Student: The target is a bacterial transcriptional activator domain-containing protein from Kitasatospora indigofera: MTCNDANFEHLAERGLPQGAAGVLDLEAALRLVRGKPFDGDAGAHTWAAPLVQTMNTKIVTVAHTIAFQRIQDEVLDIDAARHAISTGLDVEPAAEVLYRDWMRVEHRAGNPVALRQFIAQVRQMAAEMGFDDVQDKTEQLIQQLTTSRGTAKLR

The starting nanobody, numbered sequentially like the target, is: QVQLQESGGGLVQPGGSLRLSCAASGSVSSRSVMGWYRQTPGNQRELVATISSYGTPYYADSLKGRFTISRENAENTVYLQMNSLKPEDTAIYYCKYFSWSGGPGIDTYWGQGTQVTVSS

Folding the sequences together gives this model.
């Protein structure tokens, strides 16, 4: 466990229970993740694998929590939300909750091209990971976000 | 471009063990997943296990507990430790690498495959 791992856990444990008030701590925690995949210490060693898996689960939880709060903000900081989601997906590329967050961010921001691109990407990621389909929650969100206000597009 | 070099396959008796390895070279990305798929004649390739560059593993449900995937960060190498091998594990095992390089597209590369045969 590195010094950055202990600092990450401290910030995450402080920020996660505080809802909107904790977001800055959580964003600080995610900044400690940058550059770690080729560190060689924790991720490469079999004896460290359970600690790495526990840390990575917390990173995904932090990323999702940031995205959830940012999507609900009166003024959406699109880049902050994208950065958190992207960091979490680098750690766990099959985390469909983060793809759902990303689709919500792009939809709220009025970016229909980006929304379609991330719908295509989550379907491709599921296939690359060997899944039959995206999760039911993901498919339901796609249908919700690609139809207009209670009136279905016939395409 | 990414090149994959697999090794470690062979013939083993039931109950035995093998360790597969796959080294990636070329334009390797930190935004990547490496893993193993296997294929028997007449069937599609099926997932065995994957691991992200941050060390997050994923296993096919039917294989949990017997196989362990690991990834060596410094050498871009993925390993599959296969224990308690059964005849139904006989297959060609393929290394897979895929990455997303900051855009929405995913680039996928496959190794040449290595034969694993479990037979008494």
């Amino acid at each position: 466990m590195t010094c950055n791992d202990a600092n990450f856990e401290h910030l995450a444990e402080r920020g996660l229970p505080q809802g909107a008030a904790g977001v800055l701590d959580l964003e600080a925690a995610l900044r400690l993740v940058r550059g770690k995949p080729f560190d060689g210490d924790a991720g490469a060693h079999t004896w460290a694998a359970p600690l790495v898996q526990t840390m990575n689960t917390k990173i995904v939880t932090v990323a999702h929590t940031i995205a959830f709060q940012r999507i609900q903000d009166e003024v959406l900081d699109i880049d902050a939300a994208r950065h958190a989601i992207s960091t979490g997906l680098d750690v766990e590329p099959a985390a469909e909750v983060l793809y759902r967050d990303w689709m919500r961010v792009e939809h709220r921001a009025g970016n229909p091209v980006a929304l379609r691109q991330f719908i295509a990407q989550v379907r491709q990621m599921a296939a690359e990971m060997g899944f039959d389909d995206v999760q039911d929650k993901t498919e339901q969100l796609i249908q919700q976000l690609t139809t207009s206000r209670g009136t279905a597009k016939l395409r | 471009q990414v090149q994959l070099q697999e090794s470690g396959g062979g013939l083993v008796q039931p109950g035995g063990s093998l360790r597969l390895s796959c080294a990636a070279s070329g334009s390797v990305s930190s935004r990547s997943v490496m893993g193993w798929y296997r294929q028997t004649p007449g069937n599609q390739r099926e997932l065995v296990a994957t691991i992200s560059s941050y060390g997050t593993p994923y296993y096919a449900d039917s294989l949990k507990g017997r196989f362990t995937i690991s990834r060596e960060n410094a050498e871009n190498t993925v390993y599959l430790q296969m224990n308690s091998l059964k005849p139904e594990d006989t297959a060609i095992y393929y290394c897979k690498y895929f990455s997303w390089s900051g855009g929405p597209g995913i680039d996928t590369y496959w190794g040449q495959g290595t034969q694993v045969t479990v037979s008494s």

All structures and binding effects here are computed rather than measured.

In the binder's CDR2, Y54 lies against target K36, P37, D90 and V91. Tell me whether the Y54->F variant is predicted to gain or lose affinity.

Tutor: It loses a great deal of predicted affinity, and no reliable pose emerges. Only a hydroxyl is removed, and the contacts don't explain so large an effect.

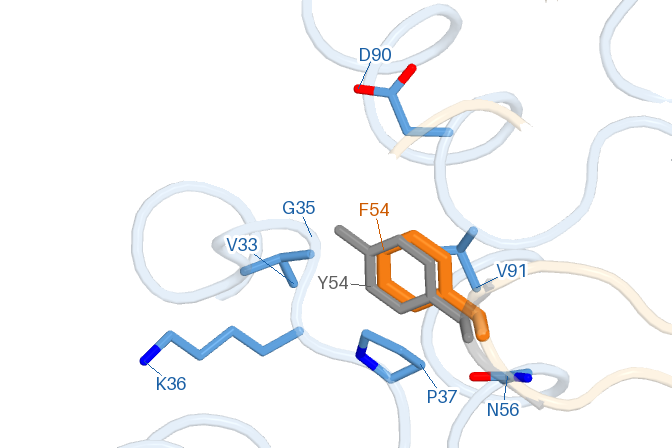
Y54->F beside target K36, P37, D90 and V91, with the old side chain gray, the new one orange and target residues blue. Only one of the repeated predictions is pictured each time, with dashes for its possible hydrogen bonds; the text counts only contacts that most of the models share.

Student: Binder S52 hydrogen-bonds to the target's V91 backbone, while F98 in CDR3 touches M125, E128 and M129. How does S52->N/F98->Y affect the computed favourability of binding?

Tutor: It drops sharply, leaving no dependable pose. Both side chains grow, so crowding is plausible, but either could be responsible.

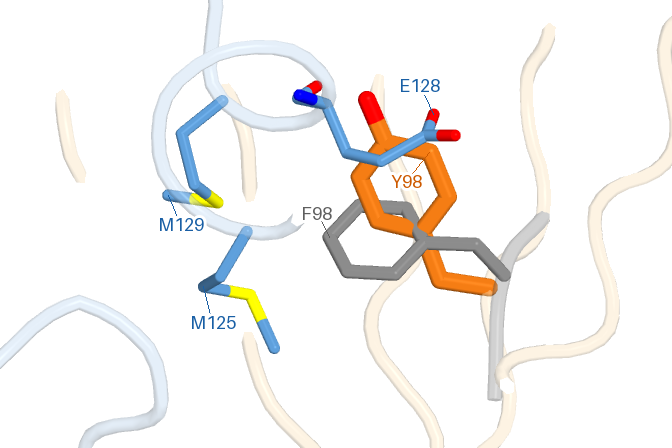
F98->Y near target M125, E128 and M129.

Student: W100 in CDR3 hydrogen-bonds to target D90 and rests on P93 and M125. With W100->R, does the modelled binder hold on differently?

Tutor: Yes, it largely loses its predicted hold and cannot be placed with confidence. Arginine might pair with D90, but probably covers the nonpolar proline and methionine poorly.

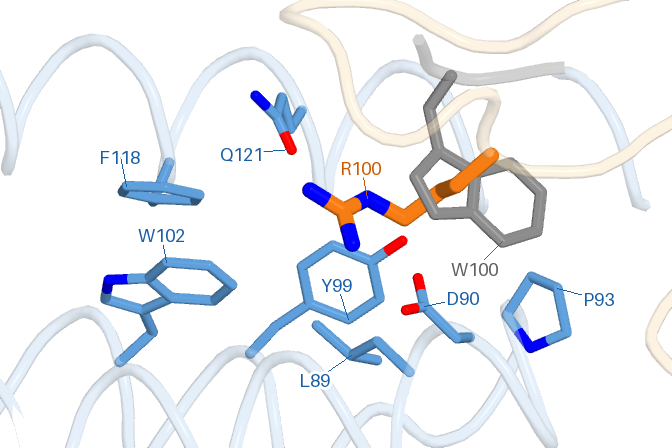
W100->R near target L89, D90, P93 and Y99.

Student: P57 in CDR2 touches target Q53. Does P57->I gain or lose predicted affinity?

Tutor: It gains in the prediction and becomes the reference. Isoleucine only grazes Q53, but CDR3 picks up contacts with target F118 and Q121, while a couple of others lapse. Removing proline's backbone constraint may let the binder settle differently.

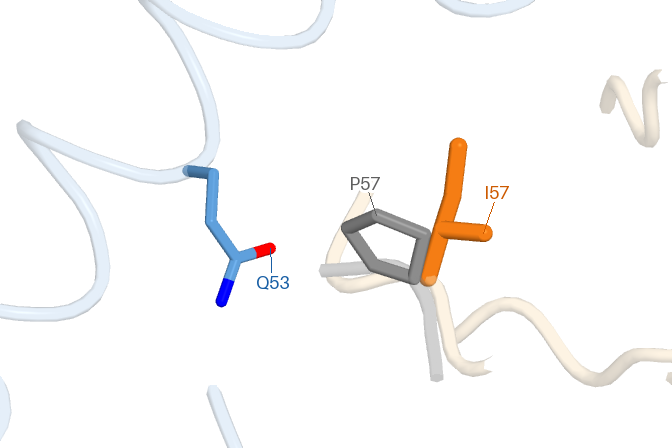
P57->I beside target Q53.

Student: Binder S52 sits against target V91 and P93, and the backbone of G105 in CDR3 now hydrogen-bonds to Q121. What does S52->W/G105->Y do to computed favourability?

Tutor: It falls steeply, with no trustworthy pose. Large rings may not fit where such small residues meet the target, though the two effects cannot be separated.

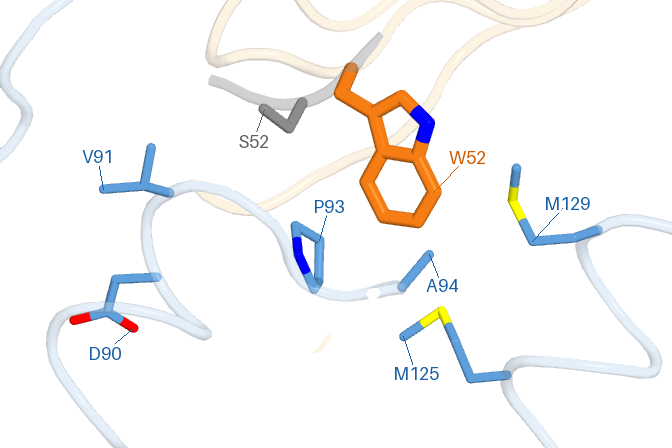
S52->W near target V91, P93 and M129.

Student: Binder Y54 now also hydrogen-bonds to the backbone of target G35 and K36. Does Y54->H change the predicted hold?

Tutor: Yes, the modelled hold is much weaker. Histidine keeps D90 and V91, bonding to the D90 backbone, but loses G35, K36 and P37. The smaller, more polar ring apparently cannot span the site.

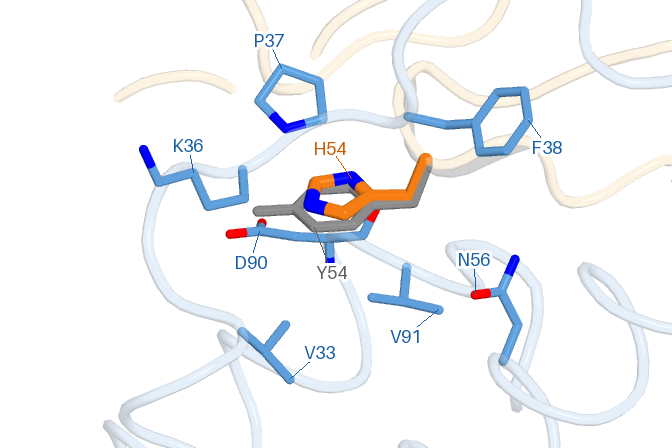
Y54->H among target K36, P37, D90 and V91.

Student: In CDR3, W100 contacts target D90, P93 and M125, and T108 touches and hydrogen-bonds to E128. Is W100->F/T108->S expected to gain or lose affinity?

Tutor: It gains predicted affinity and is the new reference. F100 still covers P93 and M125 without the D90 bond, S108 keeps the E128 bond, and binder R31 adds contacts with S86 and L89. A nonpolar ring seems sufficient at 100, but neither substitution can take sole credit.

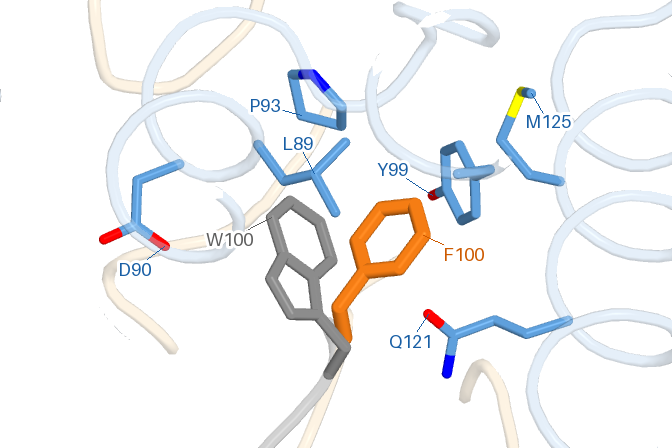
W100->F near target D90, P93 and M125.

Student: T56 in CDR2 hydrogen-bonds to target N56 and the V91 backbone, and F100 covers P93 and M125. How does computed favourability respond to T56->P/F100->V?

Tutor: It goes far down, and the pose becomes uncertain. Proline lacks threonine's hydroxyl and valine has less reach than phenylalanine; either loss could matter.

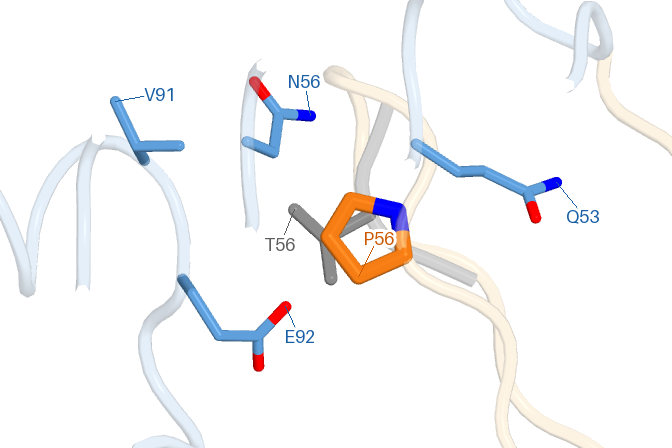
T56->P near target N56, V91 and E92.

Student: G55 in CDR2 only brushes target V52, Q53 and N56. With G55->P, is the modelled grip any different?

Tutor: Yes, it is predicted to loosen. The binder shifts, proline grazes E92, and framework Y37 loses its bonds to the target's E128 and M129 backbone. The loop may need a conformation that glycine allows.

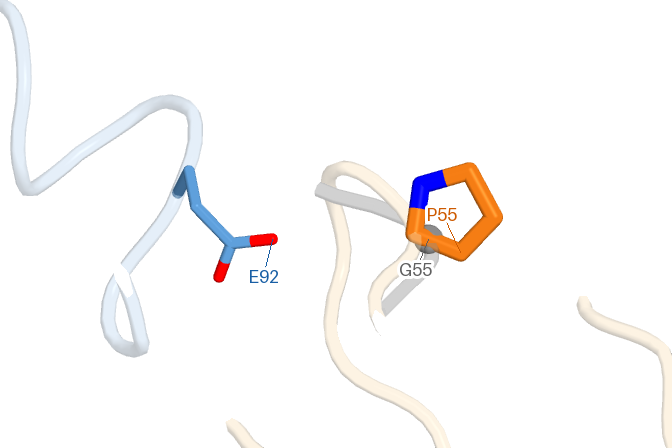
G55->P beside target E92.

Student: Binder Y54 bridges target K36 and P37 on one side and D90 and V91 on the other. Does Y54->I gain or lose predicted affinity?

Tutor: It loses heavily in the prediction. Isoleucine touches only V91, and binder S52 lets go of V91 and P93. Hydrophobicity without a broad ring seems insufficient.

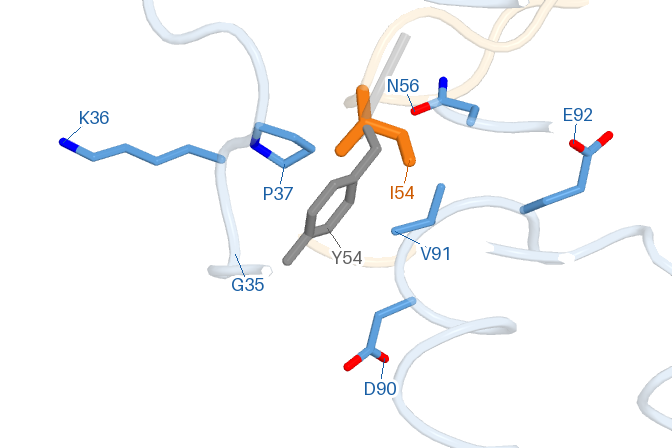
Y54->I near target K36, P37, D90 and V91.

Student: In this reference, binder Y54 hydrogen-bonds to the target's K36 backbone. How does Y54->F affect computed favourability here?

Tutor: It is about unchanged, so the reference stays. Phenylalanine loses that bond and P37 but lies against G35, K36, D90 and V91. The ring may do most of the work here, although its failure in the starting design shows that this tolerance depends on the background.

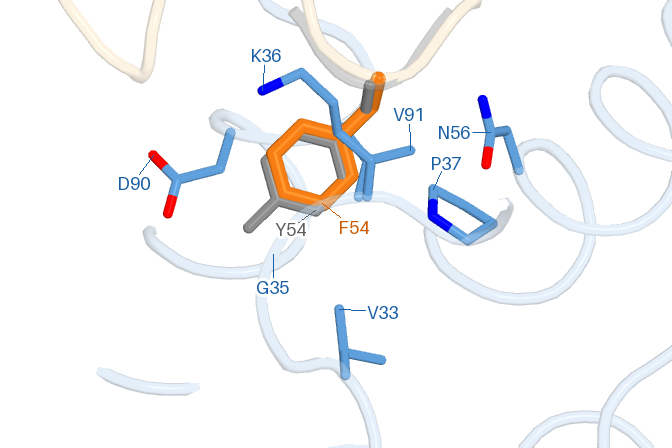
Y54->F among target G35, K36, D90 and V91.

Student: R31 in CDR1 forms a salt bridge with target D90, and K96 in CDR3 forms one with E128. Does R31->N/K96->Y alter the predicted hold?

Tutor: Yes, the modelled hold weakens greatly. The binder takes a different pose, with N31 at target T57, V60 and T61, and Y96 barely reaching T54. Together, the two charge pairs probably help set its orientation.

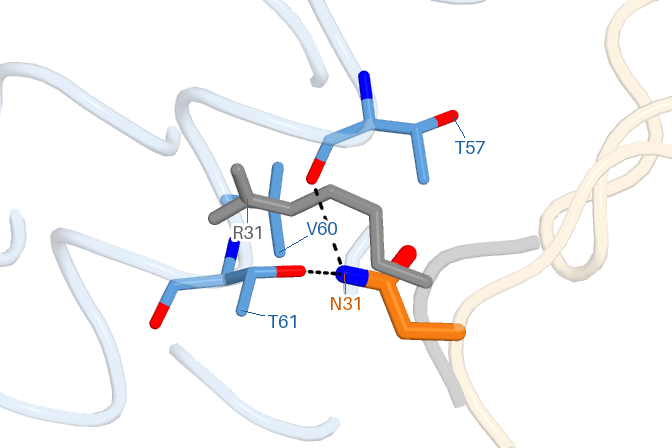
R31->N near target T57, V60 and T61.

Student: V33 in CDR1 touches target P93, and the backbone of binder I57 hydrogen-bonds to Q53. Tell me whether V33->L/I57->F is predicted to gain or lose affinity.

Tutor: It gains predicted affinity and becomes the reference. L33 stays on P93, while F57 keeps the backbone bond and lies against target A49 and Q53. Covering that helix surface may help, though leucine could contribute too.

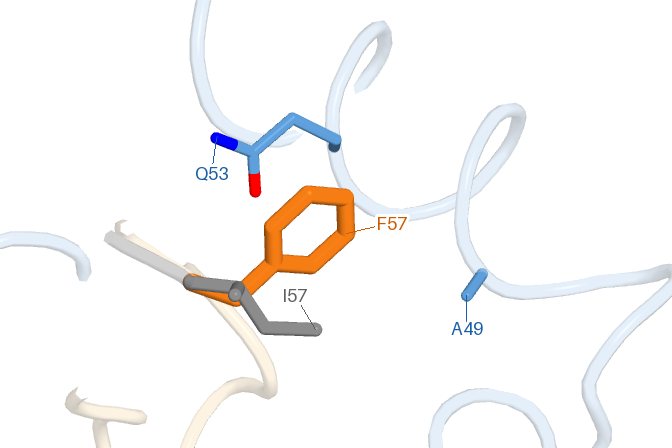
I57->F beside target A49 and Q53.

Student: In CDR2, T50 touches target M129, and S52 bonds to the V91 backbone beside P93. What happens to computed favourability with T50->Q/S52->D?

Tutor: It plunges, and no convincing pose remains. Aspartate would bring negative charge near target D90 and E92, and glutamine may crowd M129. Every variant replacing S52 has fared badly, but each carries a second substitution.

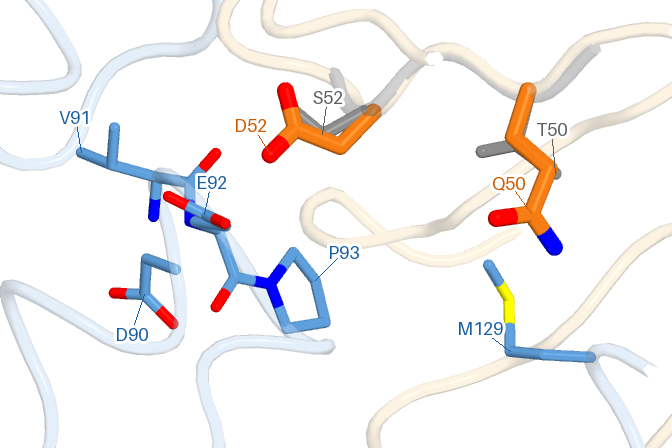
T50->Q/S52->D near target D90, V91, E92 and M129.

Student: Binder Y54 lies between target K36 and D90, while G105 skims Q121 and Q124. With Y54->E/G105->L, does the modelled binder hold on differently?

Tutor: Yes, it loses much of its predicted hold and has no settled pose. Glutamate gives up the ring and may repel D90, while leucine adds bulk whose separate effect is unknown.

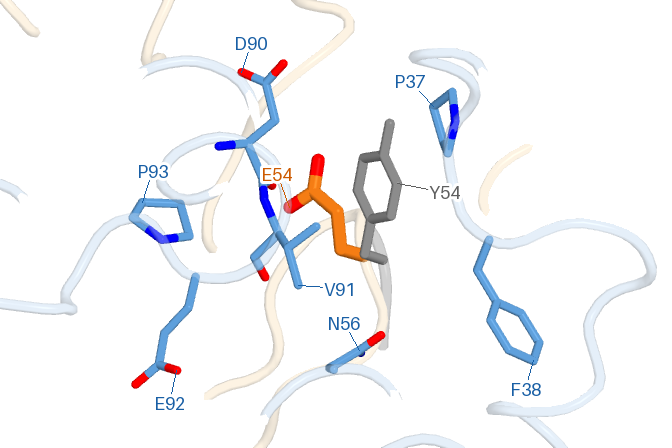
Y54->E near target P37, D90, V91 and E92.

Student: Binder R31 engages target S86, L89, D90 and P93, and F100 covers P93 and M125. Does R31->Y/F100->Y gain or lose predicted affinity?

Tutor: The predicted loss is large, and the pose shifts. Y31 merely touches D90, while Y100 leaves M125 for L89 and the D90 backbone. The missing salt bridge is a plausible cause, but the hydroxyl at 100 may share the blame.

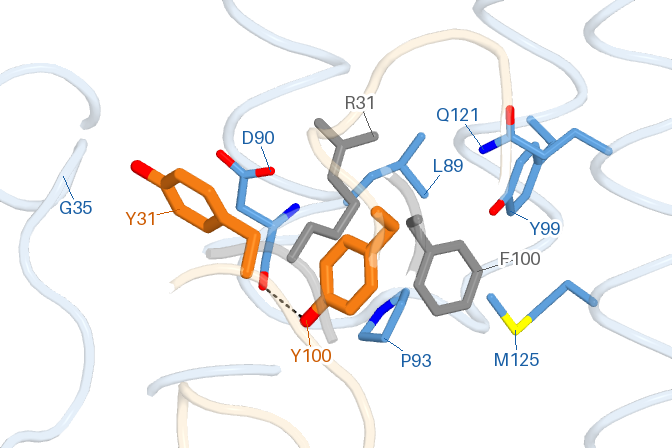
R31->Y/F100->Y near target L89, D90, P93 and M125.

Student: S32 in CDR1 grazes target P93, and binder G55 brushes F38, V52, Q53 and N56. How does S32->L/G55->P affect computed favourability?

Tutor: It goes down sharply. L32 finds no stable contact and P55 only grazes V52, while binder Y54 loses P37 and Y37 loses M129. Proline was unfavourable alone too, so a distorted CDR2 is a likely contributor.

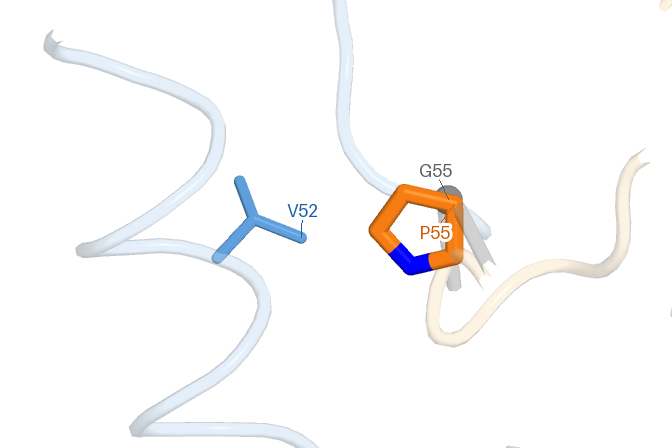
G55->P beside target V52.

Student: Binder R31 pairs with target D90 and also reaches S86, L89 and P93; S108 hydrogen-bonds to E128. Does R31->K/S108->L change the predicted hold?

Tutor: Yes, it is far weaker in the prediction. Lysine keeps the salt bridge and a bond to S86, but loses L89, P93 and the S86 backbone. Leucine touches E128 without hydrogen-bonding. Arginine's broader head, serine's hydroxyl or both may matter.

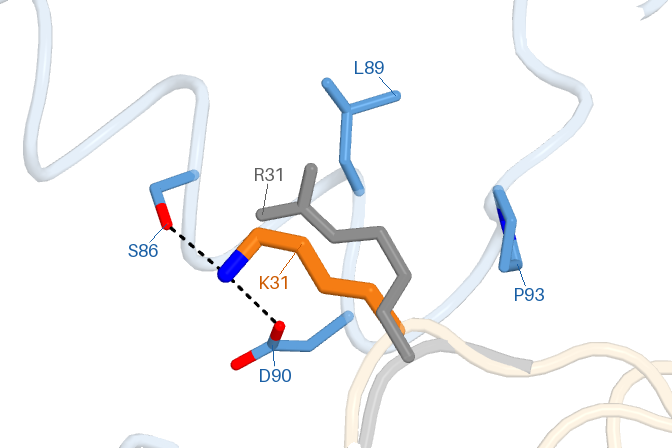
R31->K near target S86, L89, D90 and P93.

Student: Which design comes out best overall?

Tutor: The one carrying V33->L/P57->F/W100->F/T108->S, predicted to bind far better than the start: QVQLQESGGGLVQPGGSLRLSCAASGSVSSRSLMGWYRQTPGNQRELVATISSYGTFYYADSLKGRFTISRENAENTVYLQMNSLKPEDTAIYYCKYFSFSGGPGIDSYWGQGTQVTVSS

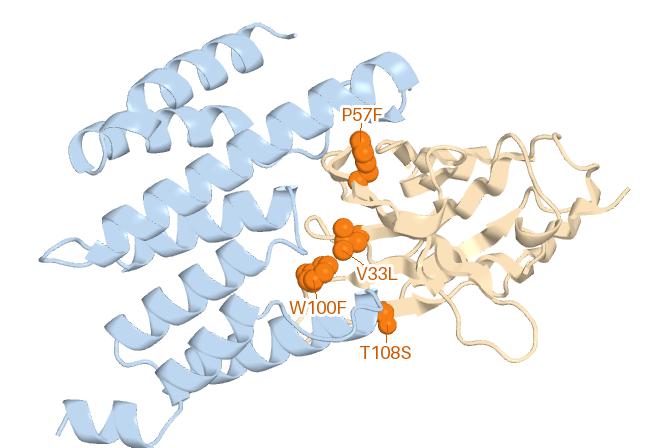
The final complex, with the target pale blue, the binder pale orange and side chains that differ from the start as orange spheres.

Student: What does this target want from a binder?

Tutor: The predictions favour R31 and K96 facing the target's acidic D90 and E128, with a small hydroxyl side chain at 108 also bonding to E128. They favour nonpolar cover for target P93, M125 and M129 from binder L33, F98 and F100.

In CDR2, they favour a six-membered aromatic ring at 54, most reliably tyrosine, between target K36 and V91. Small polar S52 and T56 bond to the V91 backbone, G55 stays glycine, and F57 covers target A49 and Q53.

They disfavour proline at 55, histidine or isoleucine at 54, and arginine at 100. Replacing R31, enlarging S52 or G105, and placing acids near target D90 also look risky, though that evidence comes only from paired substitutions.